Substitutions in a nanobody against an opioid growth factor receptor-related protein

Target, from Gammaproteobacteria: HFWLEHDHKYIQVLFPIDEGTKFNQHAPLVTQADREAFANSEELRIAHLKVLDLLLDFWGLQRDGCEISSLLELSPANHVWLKSHDHNQLRLTRAIRSLYLLGNEQIAANLCDFLVAAARETGMVSDKTVEYWRNALKG

Starting nanobody: EVQLVESGGGLVQAGGSLRLSCAASGSESDIIFVGWYRQAPGKQRVVVASIIGDVFKQYSNSVKGRFTISRDNAKNTVYLQMNSLKPEDTAVYYCWLPEPREQPYWGQGTQVTVSS

Backbone model:
């Protein structure tokens, strides 16, 4: 739960997207050349999925191929993002966007679908967060 | 528990080169991600380069084309080759790796000073 709450630059390095901020001019940004390189390289896409698997464990989730699941009961104790206000909800949005941009579209969609279904089942996540998750797949 | 030790810093004239090393020990699992950060006097730590596996390398715009990150898995060591050094590269350089459940691991840092 820990340093992901306190080091905003961490998630930006692990899951780069096509937007930057004024406050981190040194963050890597995804270019069209990066998107093409990932589309053409299974090795790059697999490396990015290894990063995802590291964070999925922290988020109480797992991946098998393209499928996202939870081995544990959906709860705030097992899933830090099942709350009204948690920075991990925006970090999940960024992960979805980065995976989508960098050639893992089906996994990005499946992660989004799992999160939306969990939000509907538990009622613990705001509609605004669900909107952010869905919008990460657009573009 | 992972310990990180940076080395290879020093004083160099503009246009020169240095190679930094980050040796990791005590890993419980394969180290998938390593980043290099730097902190200039009075500034925040900022990312310089990162590597995932052997192949996914990222660089800040300020160092692209001049710096190269690489790793030697047999030695559990990540390198930062710094060429065409400029005075604005003067900073303490840290290697860093994520630990999602605890504080990220940081090395103690190695000073790089580039004189004009």

The target site includes helical residues Trp3, Lys9, Tyr10, Val13, Leu14, Phe38, Leu44 and Ala47 through Leu54, with loops around Pro16 and His26 through Thr31. All structures and binding effects here are computed, not measured. Numbering is sequential along each chain, not an antibody scheme. Substituted residues are the nanobody's, and their contact partners are the target's. Each variant is made from, and compared with, the template: the best design so far.

1. Ile32→Tyr + Pro98→Tyr. Ile32 in CDR1 rests against target Lys50, and Pro98 in CDR3 grazes Leu54. Predicted affinity decreases, and the starting design remains the template. The complex cannot be modelled reliably; two added rings may be too bulky.

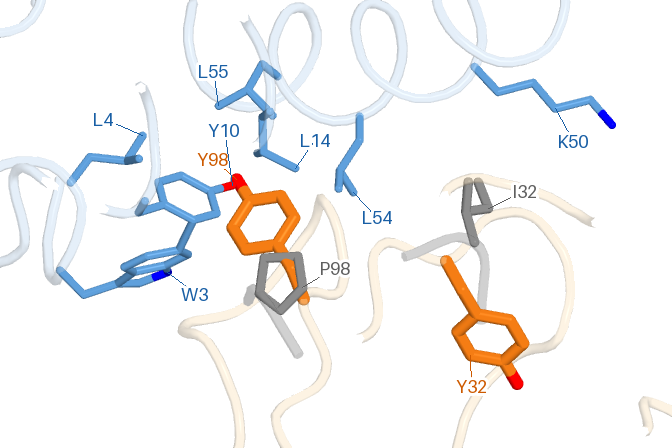
Ile32→Tyr + Pro98→Tyr, overlaid on the template pose near target Lys50 and Leu54, with old side chains gray, new ones orange and target residues blue. In every panel, a dashed line is a polar contact in that particular model; a bond that most other predictions lack is treated as absent in the text.

2. Val55→Phe + Phe56→Leu + Pro100→Val + Pro104→Leu. In CDR2, Val55 meets target Glu43 and Leu44, and Phe56 meets Phe38 and Leu44. In CDR3, Pro100 touches Leu54 and Phe58, and Pro104 touches Trp3. The set is predicted to be deleterious and is dropped. No dependable pose emerges, leaving the cause unclear.

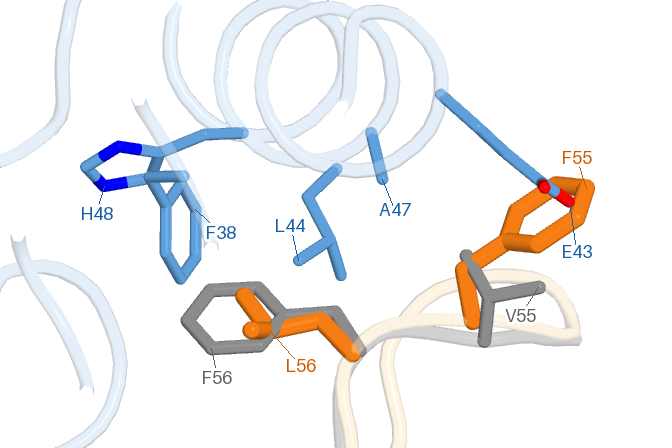
Val55→Phe + Phe56→Leu, overlaid on the template pose near target Phe38, Glu43 and Leu44.

3. Ile32→Leu + Pro98→Leu. The old residues lie against target Lys50 and, lightly, Leu54. The pair is predicted to be neutral, so the template stands. Leu32 reaches Ala47, Lys50 and Val51, while Leu98 contacts Trp3 and Leu54. Losses at nanobody Val46, Ile52 and Pro100 may offset these gains.

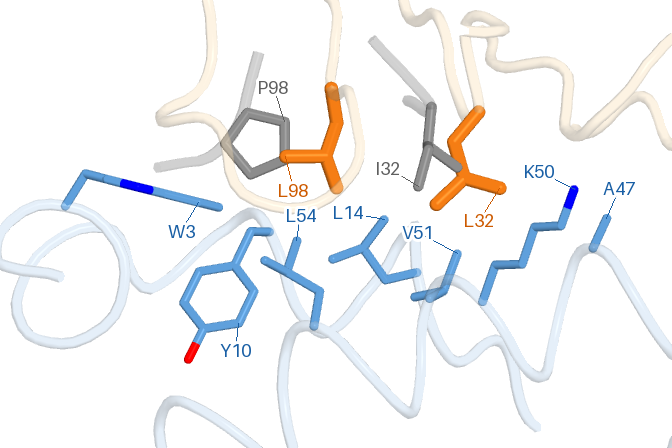
Ile32→Leu + Pro98→Leu with target Trp3, Ala47, Lys50, Val51 and Leu54.

4. Pro98→Phe + Gln103→Lys. Pro98 skims target Leu54, and Gln103 leans on Phe2. Predicted affinity is about the same, and neither is kept. Phe98 nestles among Leu4, Leu14, Leu54 and Leu55, so a ring can fit here. However, Lys103 only brushes Trp3, and nanobody Pro100 loses target Phe58, perhaps cancelling any benefit.

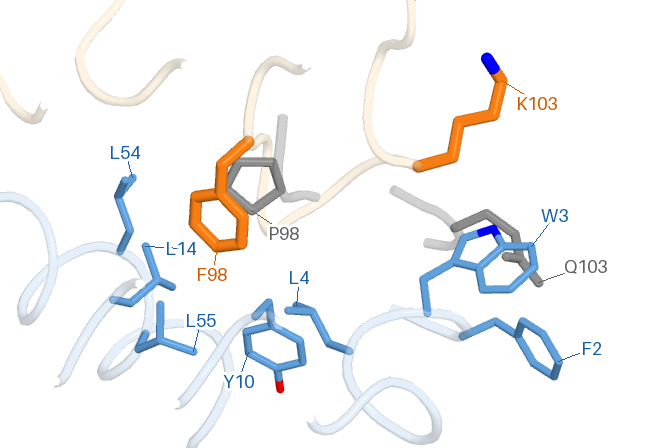
Pro98→Phe + Gln103→Lys with target Phe2, Trp3, Leu4, Leu14, Leu54 and Leu55.

5. Val34→Ala + Ile52→Leu + Gln58→Met + Gln103→Ser. Val34 has no persistent partner, and Gln103 touches target Phe2. In CDR2, Ile52 contacts Ala47 and Val51, while Gln58 touches Pro28 and hydrogen-bonds to the Val13 backbone. The combination is predicted to boost binding and becomes the template. Leu52 contacts Phe38, Ala47 and His48, and Met58 gives up the hydrogen bond to lie along Pro16, Pro28 and Leu29. Ala34 and Ser103 contribute little contact. Better nonpolar packing by CDR2 is plausible, though no substitution is isolated.

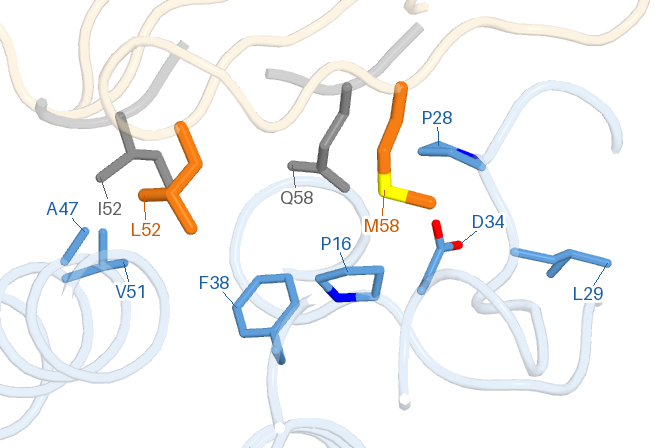
Ile52→Leu + Gln58→Met with target Pro16, Pro28, Leu29, Phe38 and Ala47.

6. Ile32→Leu. Ile32 now sits against target Ala47 and Lys50. This substitution is predicted to diminish binding and is set aside. The pose becomes uncertain, and the contacts do not explain why so conservative a change matters.

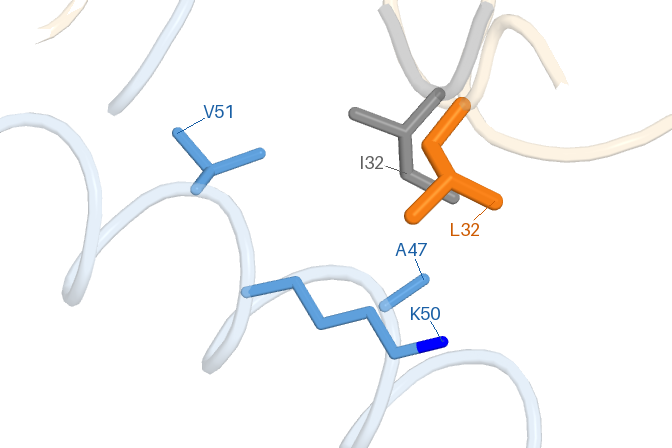
Ile32→Leu with target Ala47, Lys50 and Val51.

7. Leu52→Trp + Trp96→Leu. Leu52 contacts target Phe38, Ala47 and His48, while Trp96 in CDR3 covers Tyr10, Val13 and Leu14. Predicted affinity decreases sharply, and the template is unchanged. With no trustworthy pose, crowding at position 52 and loss of the broad ring at 96 are both possible causes.

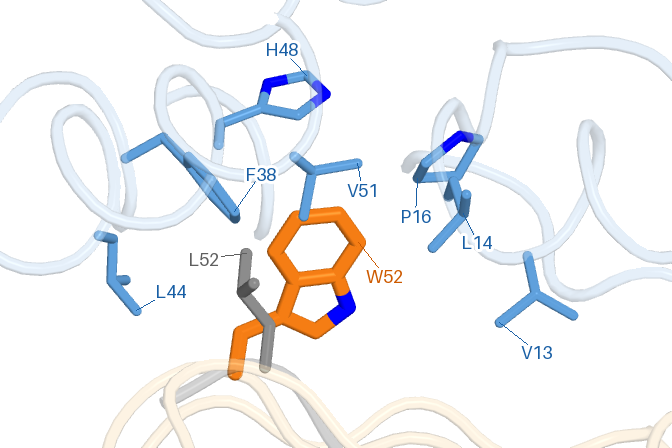
Leu52→Trp with target Phe38, Leu44, His48 and Val51.

8. Phe33→Val + Pro98→Leu. Phe33 in CDR1 rests on target Val13 and Leu14, and Pro98 now contacts Leu14 and Leu54. Predicted affinity increases, and both are carried forward. Val33 makes only light contacts, and Leu98 holds Leu54. Nanobody framework residue Tyr37 gains contact with Val13 and a hydrogen bond to the Lys9 backbone, while nanobody Gln44 loses its bond to Lys9. Removing the ring may let the nanobody settle differently.

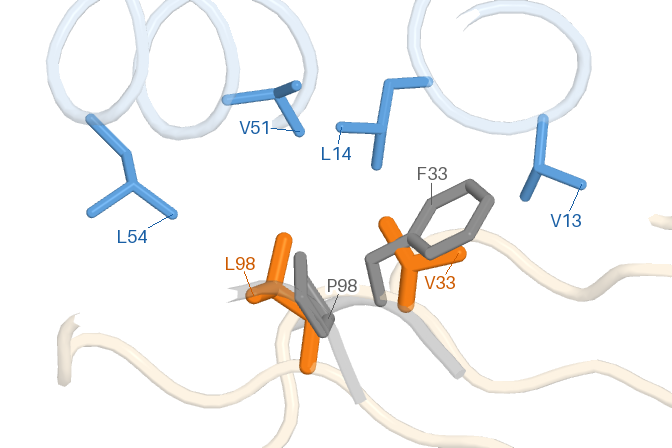
Phe33→Val + Pro98→Leu with target Val13, Leu14, Val51 and Leu54.

9. Phe56→Leu + Leu98→Val. Phe56 spans target Asp34, Phe38 and Leu44, and Leu98 meets Leu54. The variant is predicted to diminish binding and is discarded. Leu56 misses Leu44, Val98 only skims Leu14 and Leu54, and nanobody Met58 loses Leu29 and Val30. Both replacements may be too small.

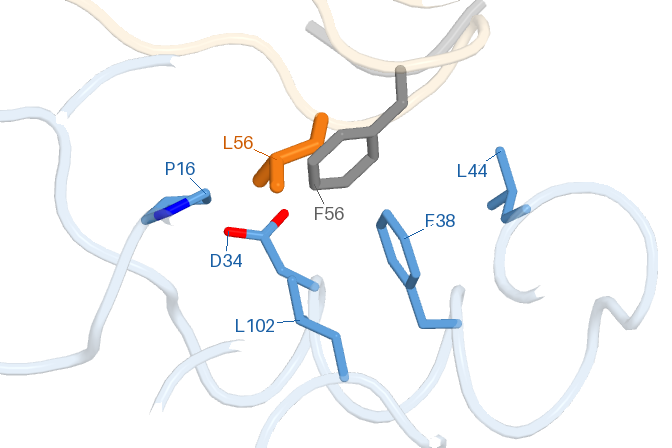
Phe56→Leu with target Asp34, Phe38 and Leu44.

10. Phe56→Leu + Glu102→Gln. Phe56 has the same partners, and Glu102 in CDR3 lightly touches target Trp3 and Leu54. Predicted affinity decreases, so the template stays. Leu56 retains only Phe38, and Gln102 has no lasting contact. Every variant with Leu56 so far is predicted to bind less well, suggesting the ring matters, although it is never changed alone.

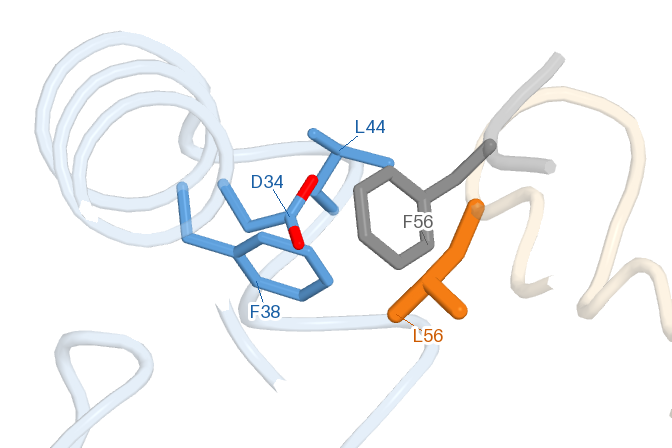
Phe56→Leu beside target Asp34, Phe38 and Leu44.

11. Ser50→Leu. Ser50 in CDR2 just reaches target Val13. The substitution is predicted to be strongly deleterious and is not kept. No reliable complex is obtained. Serine's light contact probably does not signal room for a larger side chain.

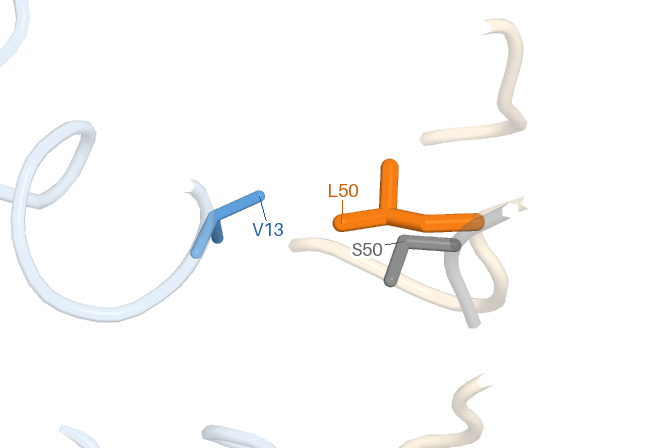
Ser50→Leu with target Val13.

12. Ile32→Leu. In the current template, Ile32 only grazes target Ala47, Lys50 and Val51. The change is predicted to be beneficial and joins the template. Leu32 sits firmly against Lys50 and Val51, and nanobody Leu52 gains contact with His48. The contrast with variant 6 suggests that Val33 and Leu98, adopted in between, alter which shape fits here.

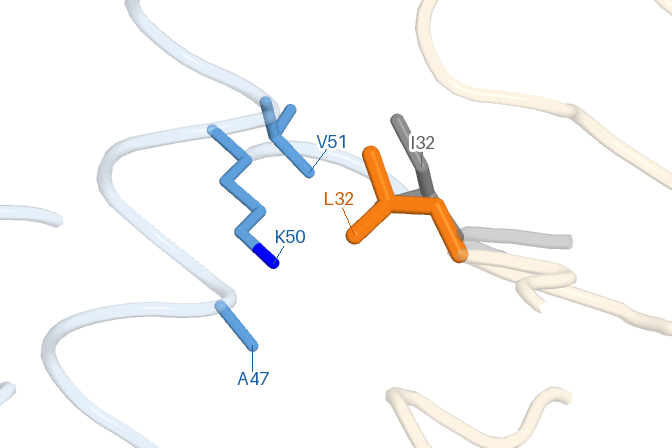
Ile32→Leu beside target Ala47, Lys50 and Val51.

13. Leu52→Ile + Pro104→Val. Leu52 contacts target Phe38, Ala47 and His48, and Pro104 lies against Trp3 and Tyr10. Together these are predicted to diminish binding, and neither is retained. Ile52 keeps only Ala47, Val104 merely brushes Leu4, and nanobody Ser103 loses its hydrogen bond to Trp3. Branching close to the backbone may limit isoleucine's reach, but the losses around Trp3 could matter too.

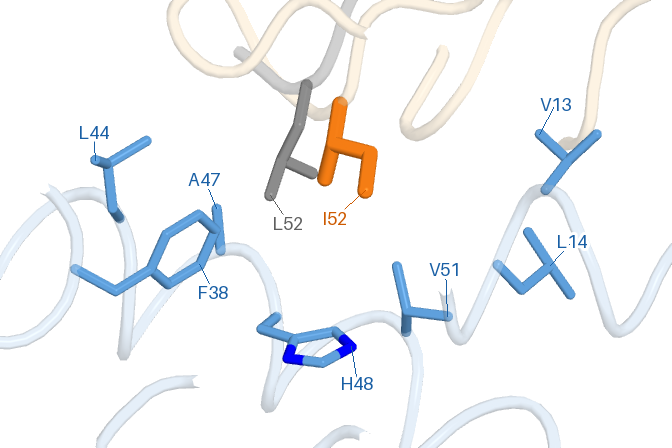
Leu52→Ile with target Phe38, Ala47 and His48.

14. Leu32→Tyr + Pro100→Ala. Leu32 contacts target Lys50 and Val51, while Pro100 skims Leu54. A large decrease in affinity is predicted, and the template holds. Tyr32 keeps only Lys50, Ala100 has no stable partner, and nanobody Ser50 and Leu52 lose Val13 and His48, respectively. Alongside variant 1, this suggests that tyrosine fits position 32 poorly.

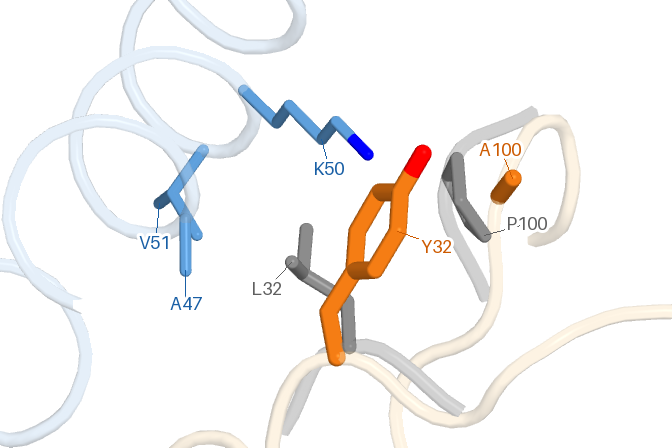
Leu32→Tyr + Pro100→Ala with target Ala47, Lys50 and Val51.

15. Glu102→Gly + Pro104→Ser. Glu102 grazes target Trp3, and Pro104 contacts Trp3 and Tyr10. The pair is predicted to boost binding, giving a new template. Gly102 makes a backbone hydrogen bond to Trp3, which Ser104 also touches, though nanobody Ser103 loses its bond there. Nanobody Trp96 gains Trp3 but loses Val13, and framework Trp106 hydrogen-bonds to Asp7. A more flexible CDR3 may permit this rearrangement.

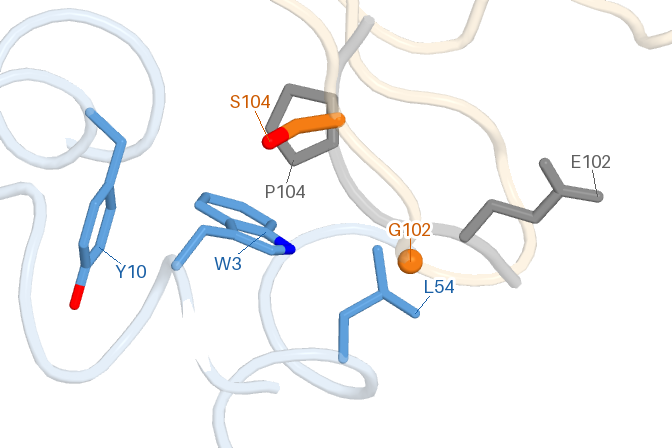
Glu102→Gly + Pro104→Ser with target Trp3, Tyr10 and Leu54.

16. Glu99→Tyr + Pro100→Glu. Both old CDR3 residues make only glancing contact with target Leu54. Predicted affinity increases, and the template takes both. Tyr99 remains peripheral, while Glu100 forms a salt bridge with Lys50. That charge pairing is the likelier explanation, although the substitutions are not tested separately.

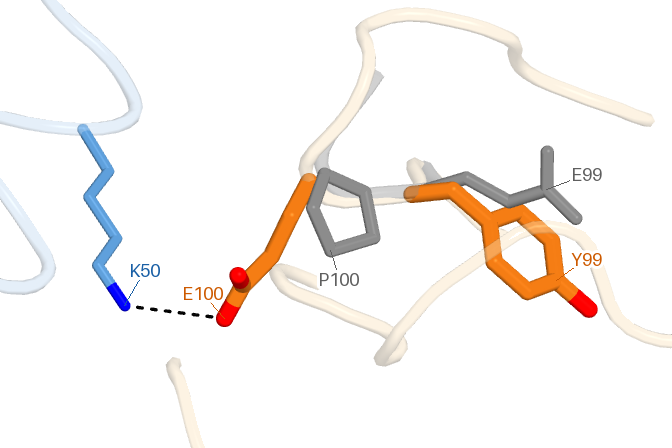
Glu99→Tyr + Pro100→Glu with target Lys50.

17. Ser104→Ala. Ser104 lies against target Trp3. The substitution is predicted to be neutral, and serine stays. Ala104 keeps the contact, and nanobody Trp106 adds one with Lys9. The hydroxyl appears dispensable.

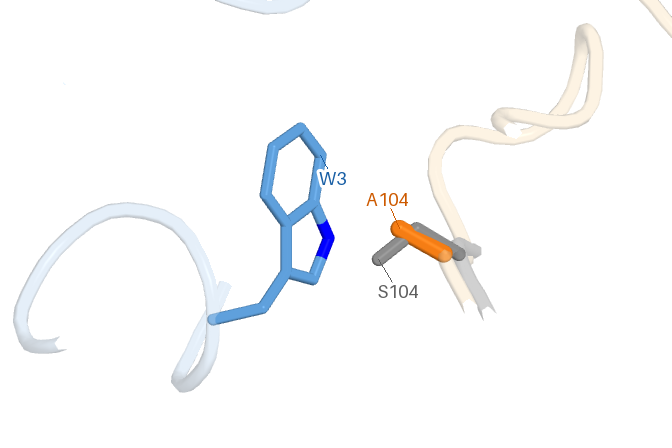
Ser104→Ala with target Trp3.

18. Leu98→Thr + Gly102→Val. Leu98 contacts target Trp3, Leu14 and Leu54, while Gly102 lightly touches Trp3 and Leu54. The variant is predicted to be deleterious and is not adopted. Val102 gains His1 and firmer contact with Leu54, but Thr98 only brushes leucine's partners. A shorter, polar residue probably fills this hydrophobic patch poorly, and losing glycine may also constrain the loop.

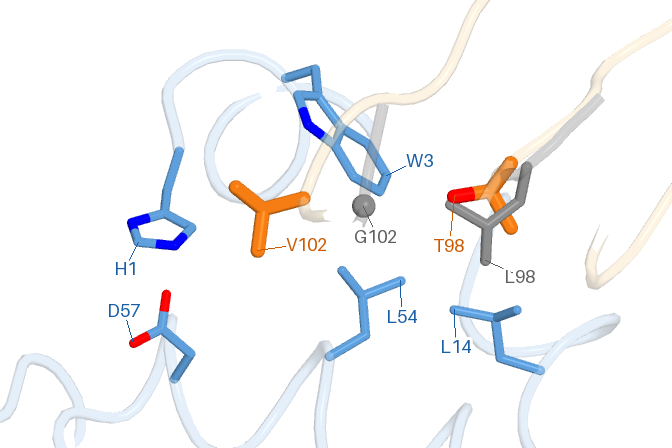
Leu98→Thr + Gly102→Val with target His1, Trp3, Leu14 and Leu54.

The best design overall is variant 16, which accumulates the substitutions of variants 5, 8, 12, 15 and 16. Its interface is confidently modelled, and its predicted affinity is far above that of the starting nanobody.

Final nanobody: EVQLVESGGGLVQAGGSLRLSCAASGSESDILVAGWYRQAPGKQRVVVASILGDVFKMYSNSVKGRFTISRDNAKNTVYLQMNSLKPEDTAVYYCWLLYERGSSYWGQGTQVTVSS

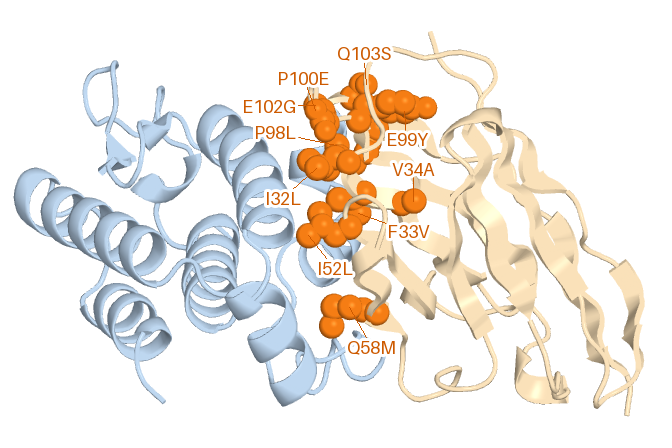
The final complex, with the target pale blue, the nanobody pale orange and side chains that differ from the start as orange spheres.

Against this target, the predictions favor nonpolar side chains of well-matched size. In CDR2, these are Leu52 against target Phe38, Ala47 and His48, aromatic Phe56 against Asp34, Phe38 and Leu44, and flexible Met58 along Pro16 and Pro28 through Val30. In CDR3, Trp96 and Leu98 together cover target Trp3, Tyr10, Leu14 and Leu54. In CDR1, Leu32 suits target Ala47, Lys50 and Val51, but is favored only with Val33 and Leu98 in place.

The favored design also has polar anchors: nanobody Glu100 pairs with target Lys50, Tyr37 bonds to the Lys9 backbone, and Trp106 bonds to Asp7. Small residues suit nanobody positions 50, 102 and 104, with serine or alanine serving equally at 104.

The clearest thing to avoid is leucine at nanobody position 50. The predictions also disfavor variants with tyrosine at 32, tryptophan or isoleucine at 52, leucine at 56 or 96, and valine or threonine at 98, though each of these is seen only alongside other substitutions.